The target is a glyoxalase from Bacteroidota.

Target sequence: MNVARIKETCIYVTNLQTAKTFYNTMLRLPLISFVEERHVFFRAGESVLLCFVAAKTLQEKELPPHGASGPVHFAFEVESNEYDKTLWEVKEAGIEILHEHNWDGHHRSFYFHDPDKNLLEVIEEGLWEADVE

Starting nanobody, numbered sequentially along the chain: EVQLVESGGGLVQPGRSLTLSCAASGFTTSDSVMGWYRQAPGKQRELVALIFFDYTNYADSVKGRFTISRDNAKNSIYLQMNSLRPEDTALYYCAKLVKRDDGGGSSLYHYWGQGTQVTVSS

Computed backbone of the complex, before any changes:
């Protein structure tokens, strides 16, 4: 299997309006779709972030059902020249930064929560492309 | 026209409580990102509390002492401030946050009220 990327990151949210406001208004991800009681979808560069109501998607008939509960973790990647600006913008939106980390002296991450306590990370481009021998 | 009118500031002793109010007009608070900010002399304006839908968030310095709330019938938000300390002394602002699209992307914009002074002194 020759995979180019993980195209869809799927999470489950308790309130679609809260998720829409957080990811589109606060984090400024472009909105793709909002369907009451089912989902809100955002563009994240070349990939997509899909937020679902688990109770609805667990009862899907035309597609395989899916769902989960509890907080998860995922990361956005930003280009190195966008990292400091992105950190500043997240702070200006009123979002608490839980932790900042320097992995190897060259690549950084910062962490914050979404409204459902999912752990979001913004990671600076280059860490996973580096030689890790 | 978006208008935000704060009230409820004053001089209080340390350990006492105060409730700030923000009456909003020109929009509905129930579908908006609203917050309280404060600015102490010589300091930058900082977030105190944020509210939208069922989400609230607080600055670490006020967690457990301050509570933001909304009354949809009065189109108003409130800040209940308990266990006040001298370091809470500041001009307190009500704010509405909106996403503004421009030619190069989008940004967050704040509508501000005029502020209400809170002074905590013995």
């Amino acid at each position: 299997m020759n995979v180019a990327r993980i195209k869809e990151t799927c999470i489950y949210v308790t309130n679609l309006q809260t998720a829409k406001t957080f990811y589109n208004t606060m984090l400024r991800l472009p909105l793709i779709s909002f369907v009451e009681e089912r989902h809100v979808f955002f563009r994240a560069g070349e990939s997509v972030l899909l937020c679902f109501v688990a109770a609805k998607t667990l009862q899907e008939k035309e597609l395989p059902p899916h769902g989960a509960s509890g907080p998860v973790h995922f990361a956005f990647e930003v280009e190195s020249n966008e990292y400091d600006k992105t950190l500043w913008e997240v702070k200006e939106a009123g979002i608490e930064i839980l932790h900042e980390h320097n992995w190897d002296g060259h690549h950084r991450s910062f962490y914050f929560h979404d409204p459902d306590k999912n752990l979001l990370e913004v990671i600076e481009e280059g860490l996973w492309e580096a030689d890790v021998e | 026209e978006v208008q935000l009118v704060e009230s409820g500031g004053g001089l209080v002793q340390p350990g006492r409580s105060l409730t700030l109010s923000c009456a909003a007009s020109g929009f509905t608070t129930s579908d908006s990102v609203m917050g309280w900010y404060r600015q102490a002399p010589g300091k930058q304006r900082e977030l105190v509390a944020l509210i939208f839908f069922d989400y609230t968030n607080y600055a670490d310095s006020v967690k457990g002492r301050f509570t933001i709330s909304r009354d949809n019938a009065k189109n108003s938000i409130y800040l209940q401030m308990n266990s006040l300390r001298p370091e809470d002394t500041a001009l307190y602002y009500c704010a509405k946050l909106v996403k503004r699209d421009d030619g190069g992307g989008s940004s967050l914009y704040h509508y501000w009220g005029q502020g209400t002074q809170v002074t905590v002194s013995s």

All structures and changes in binding described here are computed predictions, not laboratory measurements.

Q: With the starting nanobody as the parent, what does p.Asp54His in CDR2 do?

A: Predicted affinity falls sharply, and the parent is kept. The binder's Asp54 rests against target Asn15 and hydrogen-bonds to Thr18, whereas the variant cannot be placed reliably on the target. A bulkier imidazole ring probably cannot reproduce the geometry of the short carboxylate.

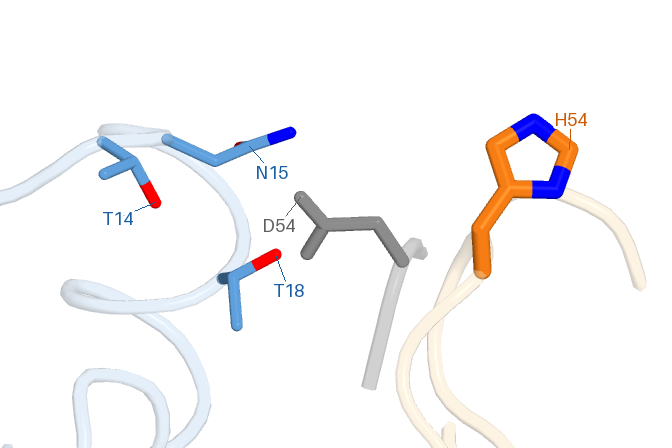
p.Asp54His laid onto the parent's pose, with the old side chain gray, the new one orange and target Thr14, Asn15 and Thr18 blue. Each close-up shows one of several predicted models, with close polar atoms joined by dashes; the description keeps to bonds found in a majority of the models.

Q: How does the neighbouring substitution, p.Phe53Tyr, fare?

A: It ranks about level with the parent and is not adopted. Both rings lie against Gln17, Thr18 and Thr21 on a target helix, so the added hydroxyl seems to be tolerated without contributing anything.

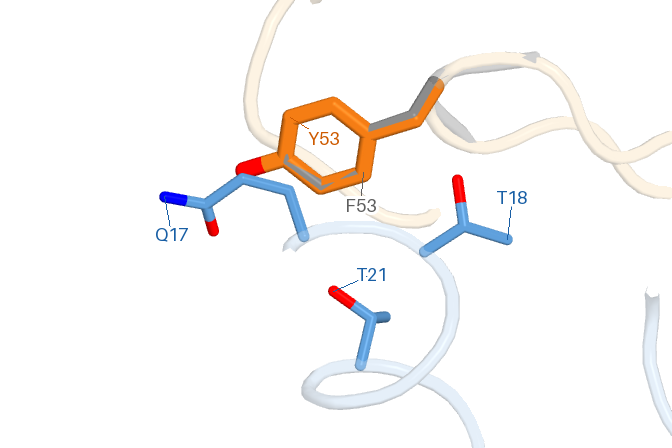
p.Phe53Tyr beside target Gln17, Thr18 and Thr21.

Q: What happens when p.Phe52Leu in CDR2 is combined with p.Lys99Glu, p.Ser107Ala and p.Leu108Met in CDR3?

A: The variant ranks far lower, with no dependable binding pose, and is dropped. In the parent, Phe52 covers target Thr18, Thr21, Phe22 and Met26, and Lys99 lies along target Asn24, Thr25 and Arg28. Ser107 only grazes that arginine, while Leu108 meets target Thr25 and Ala93. Losing an aromatic ring or placing a negative charge here could be costly, but the trial cannot separate the four substitutions.

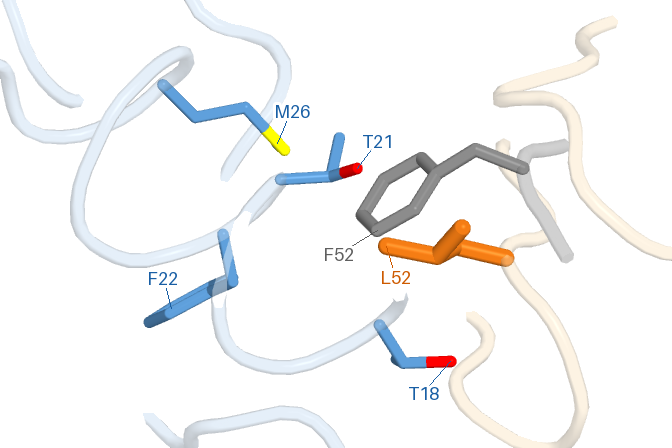
p.Phe52Leu with target Thr18, Thr21, Phe22 and Met26.

Q: What is the effect of p.Asp54Phe in CDR2?

A: Predicted affinity falls steeply, so Asp54 stays. Phenylalanine's side chain cannot make the hydrogen bond to target Thr18, and it would bring a large nonpolar ring up to the polar Asn15. Either may explain why no convincing complex emerges.

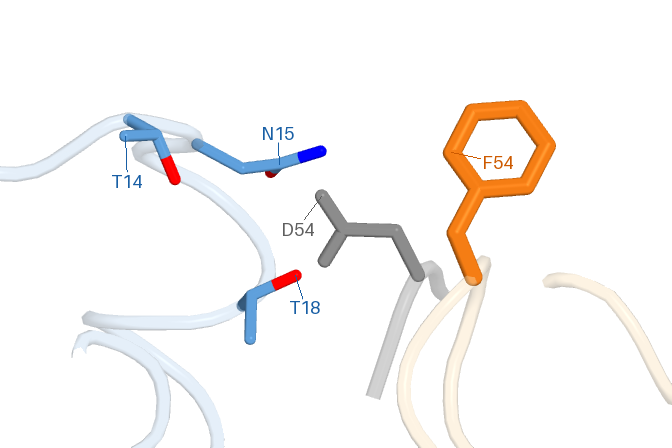
p.Asp54Phe laid onto the parent's pose, near target Thr14, Asn15 and Thr18.

Q: How does the design respond to p.Tyr55Arg, also in CDR2?

A: It ranks much lower, and the substitution is discarded. The binder's Tyr55 sits against Pro115 in a target loop, while the arginine variant's placement is uncertain. Aromatic rings often stack well on proline, and a flexible, charged side chain is probably a poor replacement.

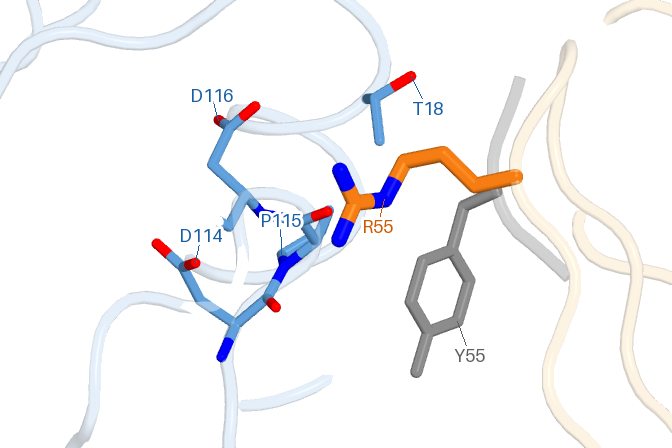
p.Tyr55Arg laid onto the parent's pose, with target Thr18, Asp114, Pro115 and Asp116.

Q: What follows from p.Asn57Leu, further along CDR2?

A: Predicted affinity rises, and this variant becomes the parent. Asn57 hydrogen-bonds to the backbone of target Gly94, whereas Leu57 only brushes Gly94 and Ile95. Such light contact does not explain the gain well, although leucine may be easier to shield from water beside this loop than a polar amide.

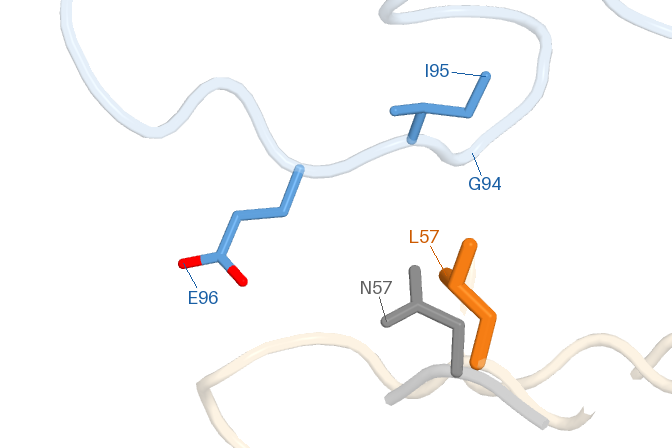
p.Asn57Leu next to target Gly94, Ile95 and Glu96.

Q: With Leu57 in place, what does p.Phe53Tyr do?

A: Predicted affinity is essentially unchanged, and Phe53 is retained. Tyrosine keeps the contacts with target Gln17 and Thr18, though this time not with Thr21. The shared six-membered ring appears to matter more than the hydroxyl.

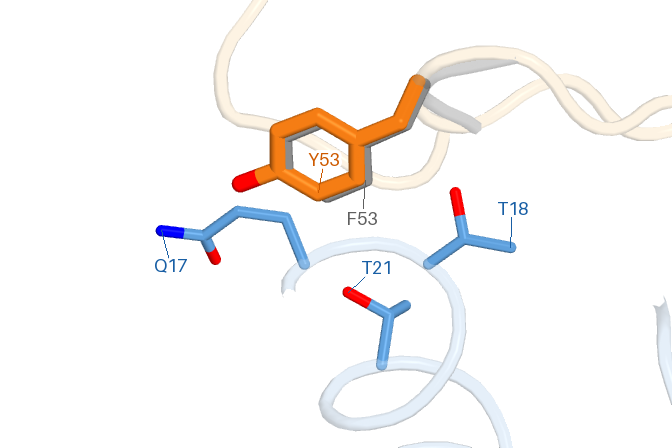
p.Phe53Tyr with target Gln17, Thr18 and Thr21.

Q: Where does p.Asp54Tyr in CDR2 rank?

A: Far below the parent, which stays. The variant has no trustworthy pose in which to compare aspartate's contacts with target Asn15 and Thr18. Tyrosine can form hydrogen bonds, but its hydroxyl sits at the far end of a large ring, probably out of position for Thr18.

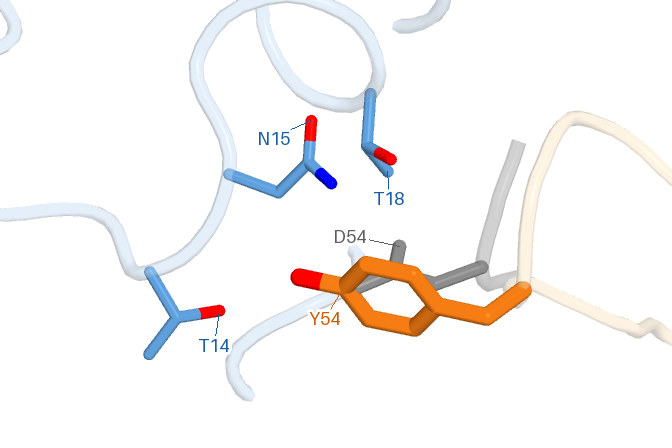
p.Asp54Tyr laid onto the parent's pose, beside target Thr14, Asn15 and Thr18.

Q: What comes of p.Phe53Leu in the same loop?

A: Predicted affinity falls a long way, and leucine is not kept. Phe53 spans target Gln17, Thr18 and Thr21, and with leucine the complex is no longer modelled with confidence. Hydrophobicity alone seems insufficient, suggesting that this helix surface suits a broad, flat ring.

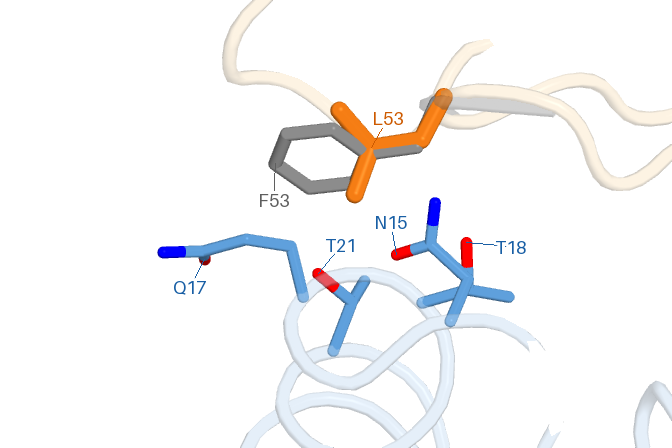
p.Phe53Leu among target Asn15, Gln17, Thr18 and Thr21.

Q: What is the joint effect of p.Thr29Val in CDR1, p.Phe53Tyr and p.Leu57Asn in CDR2, and p.Leu97Val in CDR3?

A: The combination ranks far lower, lacks a reliable pose and is set aside. The binder's Thr29 and Leu97 have no consistent target contact, and tyrosine at 53, facing the target helix, is neutral alone. Restoring Asn57 beside target Gly94 undoes an earlier gain, yet Tyr53 and Asn57 coexist in the second trial without such a collapse. The contacts leave the size of this loss unexplained.

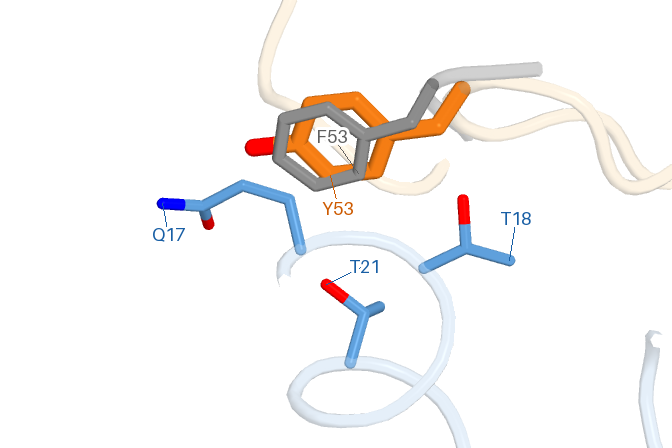
p.Phe53Tyr alongside target Gln17, Thr18 and Thr21.

Q: How does p.Phe53His in CDR2 compare with the parent?

A: It ranks lower and is not carried forward. Histidine still touches target Gln17 and Thr18 and now hydrogen-bonds to Thr21, but the binder's Asp54 loses its contact with target Asn15. The new bond apparently does not make up for a smaller, more polar ring.

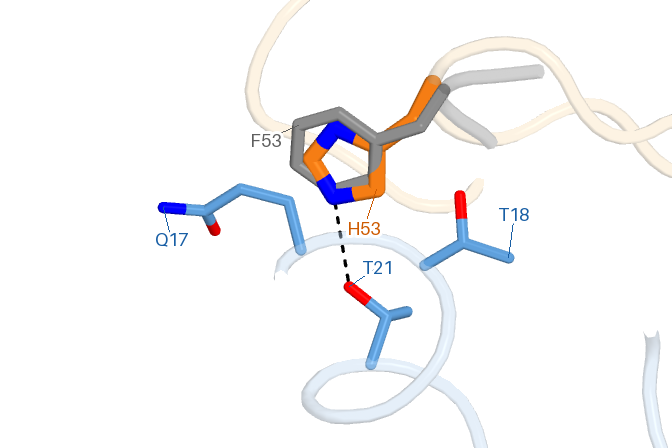
p.Phe53His facing target Gln17, Thr18 and Thr21.

Q: What does p.His110Arg in CDR3 change?

A: Predicted affinity rises, making this the new parent. His110 has no lasting contact with the target, whereas Arg110 forms a salt bridge with target Glu92 and a hydrogen bond to its backbone. Arginine's reach and positive charge probably let it engage an acidic helix residue that histidine leaves unused.

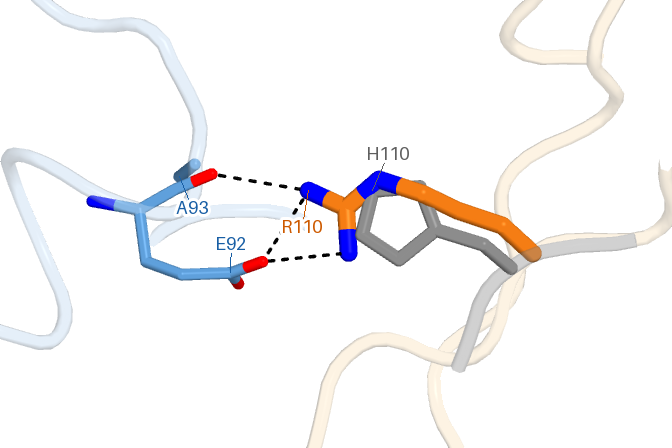
p.His110Arg near target Glu92 and Ala93.

Q: What happens when p.Thr29Val in CDR1 accompanies p.Leu97Val, p.Lys99Arg and p.Asp101Glu in CDR3?

A: The variant ranks higher, and all four substitutions enter the parent. Lys99 lies against target Asn24, Thr25 and Arg28. Arg99 keeps the latter two contacts and hydrogen-bonds to the backbone of Thr25 and Met26, as suits a guanidinium group with several donors. Binder positions 29, 97 and 101 make no steady target contact before or after. Arg99 is therefore a plausible contributor, but no variant isolates it.

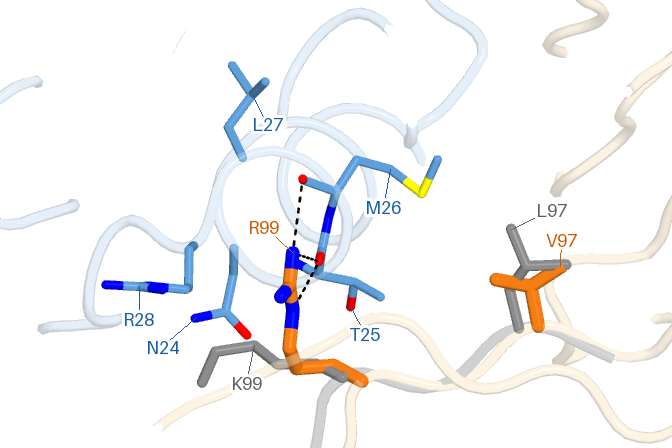
p.Lys99Arg and p.Leu97Val with target residues Asn24 to Arg28.

Q: On this parent, how does p.Phe53His fare?

A: Predicted affinity falls, and Phe53 remains. Histidine again meets target Gln17 and Thr18 and exchanges packing against Thr21 for a hydrogen bond. No contact is lost elsewhere this time, which suggests that the ring itself is the poorer fit.

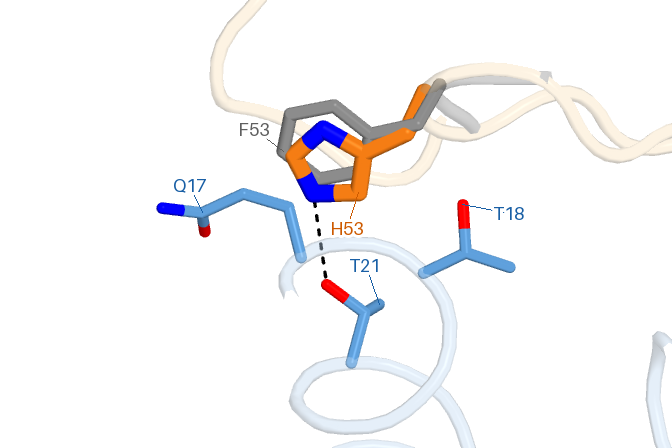
p.Phe53His beside target Gln17, Thr18 and Thr21.

Q: What results from p.Asp54Glu in CDR2?

A: The design ranks far lower, so the parent stands. Glutamate only skims target Asn15 and Thr18, without aspartate's hydrogen bond. The binder's Phe53 also loses contact with target Thr18, and its Ser106 with target Arg28. Since the charge is unchanged, the extra methylene probably upsets a close fit.

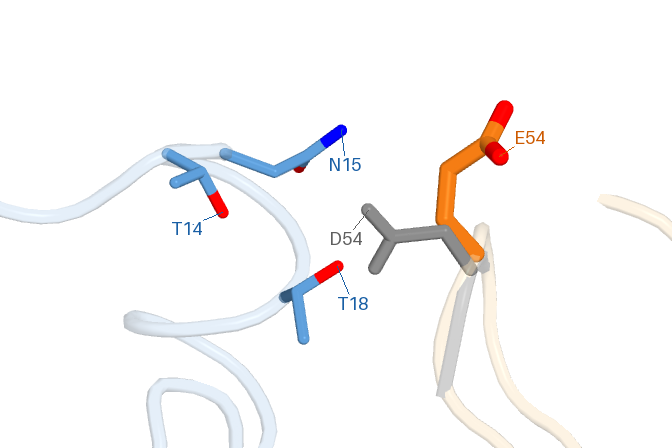
p.Asp54Glu with target Thr14, Asn15 and Thr18.

The best design overall carries p.Thr29Val, p.Asn57Leu, p.Leu97Val, p.Lys99Arg, p.Asp101Glu and p.His110Arg. It ranks far higher than the starting nanobody, and its interface is predicted with confidence.

Final sequence: EVQLVESGGGLVQPGRSLTLSCAASGFTVSDSVMGWYRQAPGKQRELVALIFFDYTLYADSVKGRFTISRDNAKNSIYLQMNSLRPEDTALYYCAKVVRREDGGGSSLYRYWGQGTQVTVSS

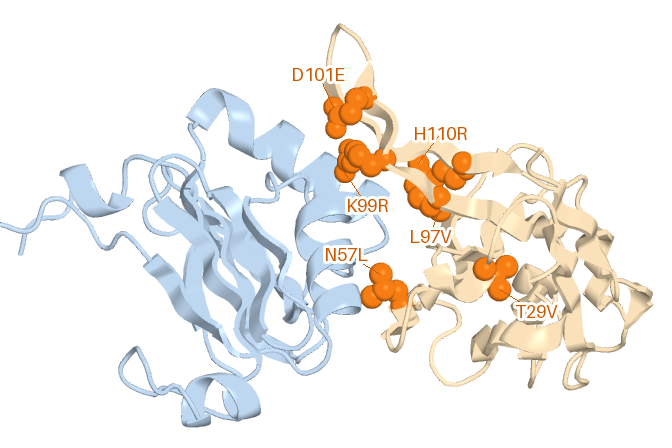
The final complex, with the target pale blue, the binder pale orange and side chains that differ from the start as orange spheres.

Against this target, the predictions favour a CDR2 that fits closely around target Asn15, Gln17, Thr18 and Thr21. Binder position 54 does best with the short, hydrogen-bonding aspartate, and position 53 with phenylalanine or tyrosine. Tyrosine at 55 suits target Pro115, and leucine at 57 is preferred to asparagine beside target Gly94 and Ile95. The binder's Phe52 covers target Thr18, Thr21 and Phe22, though it is never varied alone.

In CDR3, the predictions favour arginine at 110 to pair with target Glu92 and, less certainly, arginine at 99 to reach the backbone of target Thr25 and Met26. They argue against rings or a longer acid at binder position 54, leucine or histidine at 53, and arginine at 55.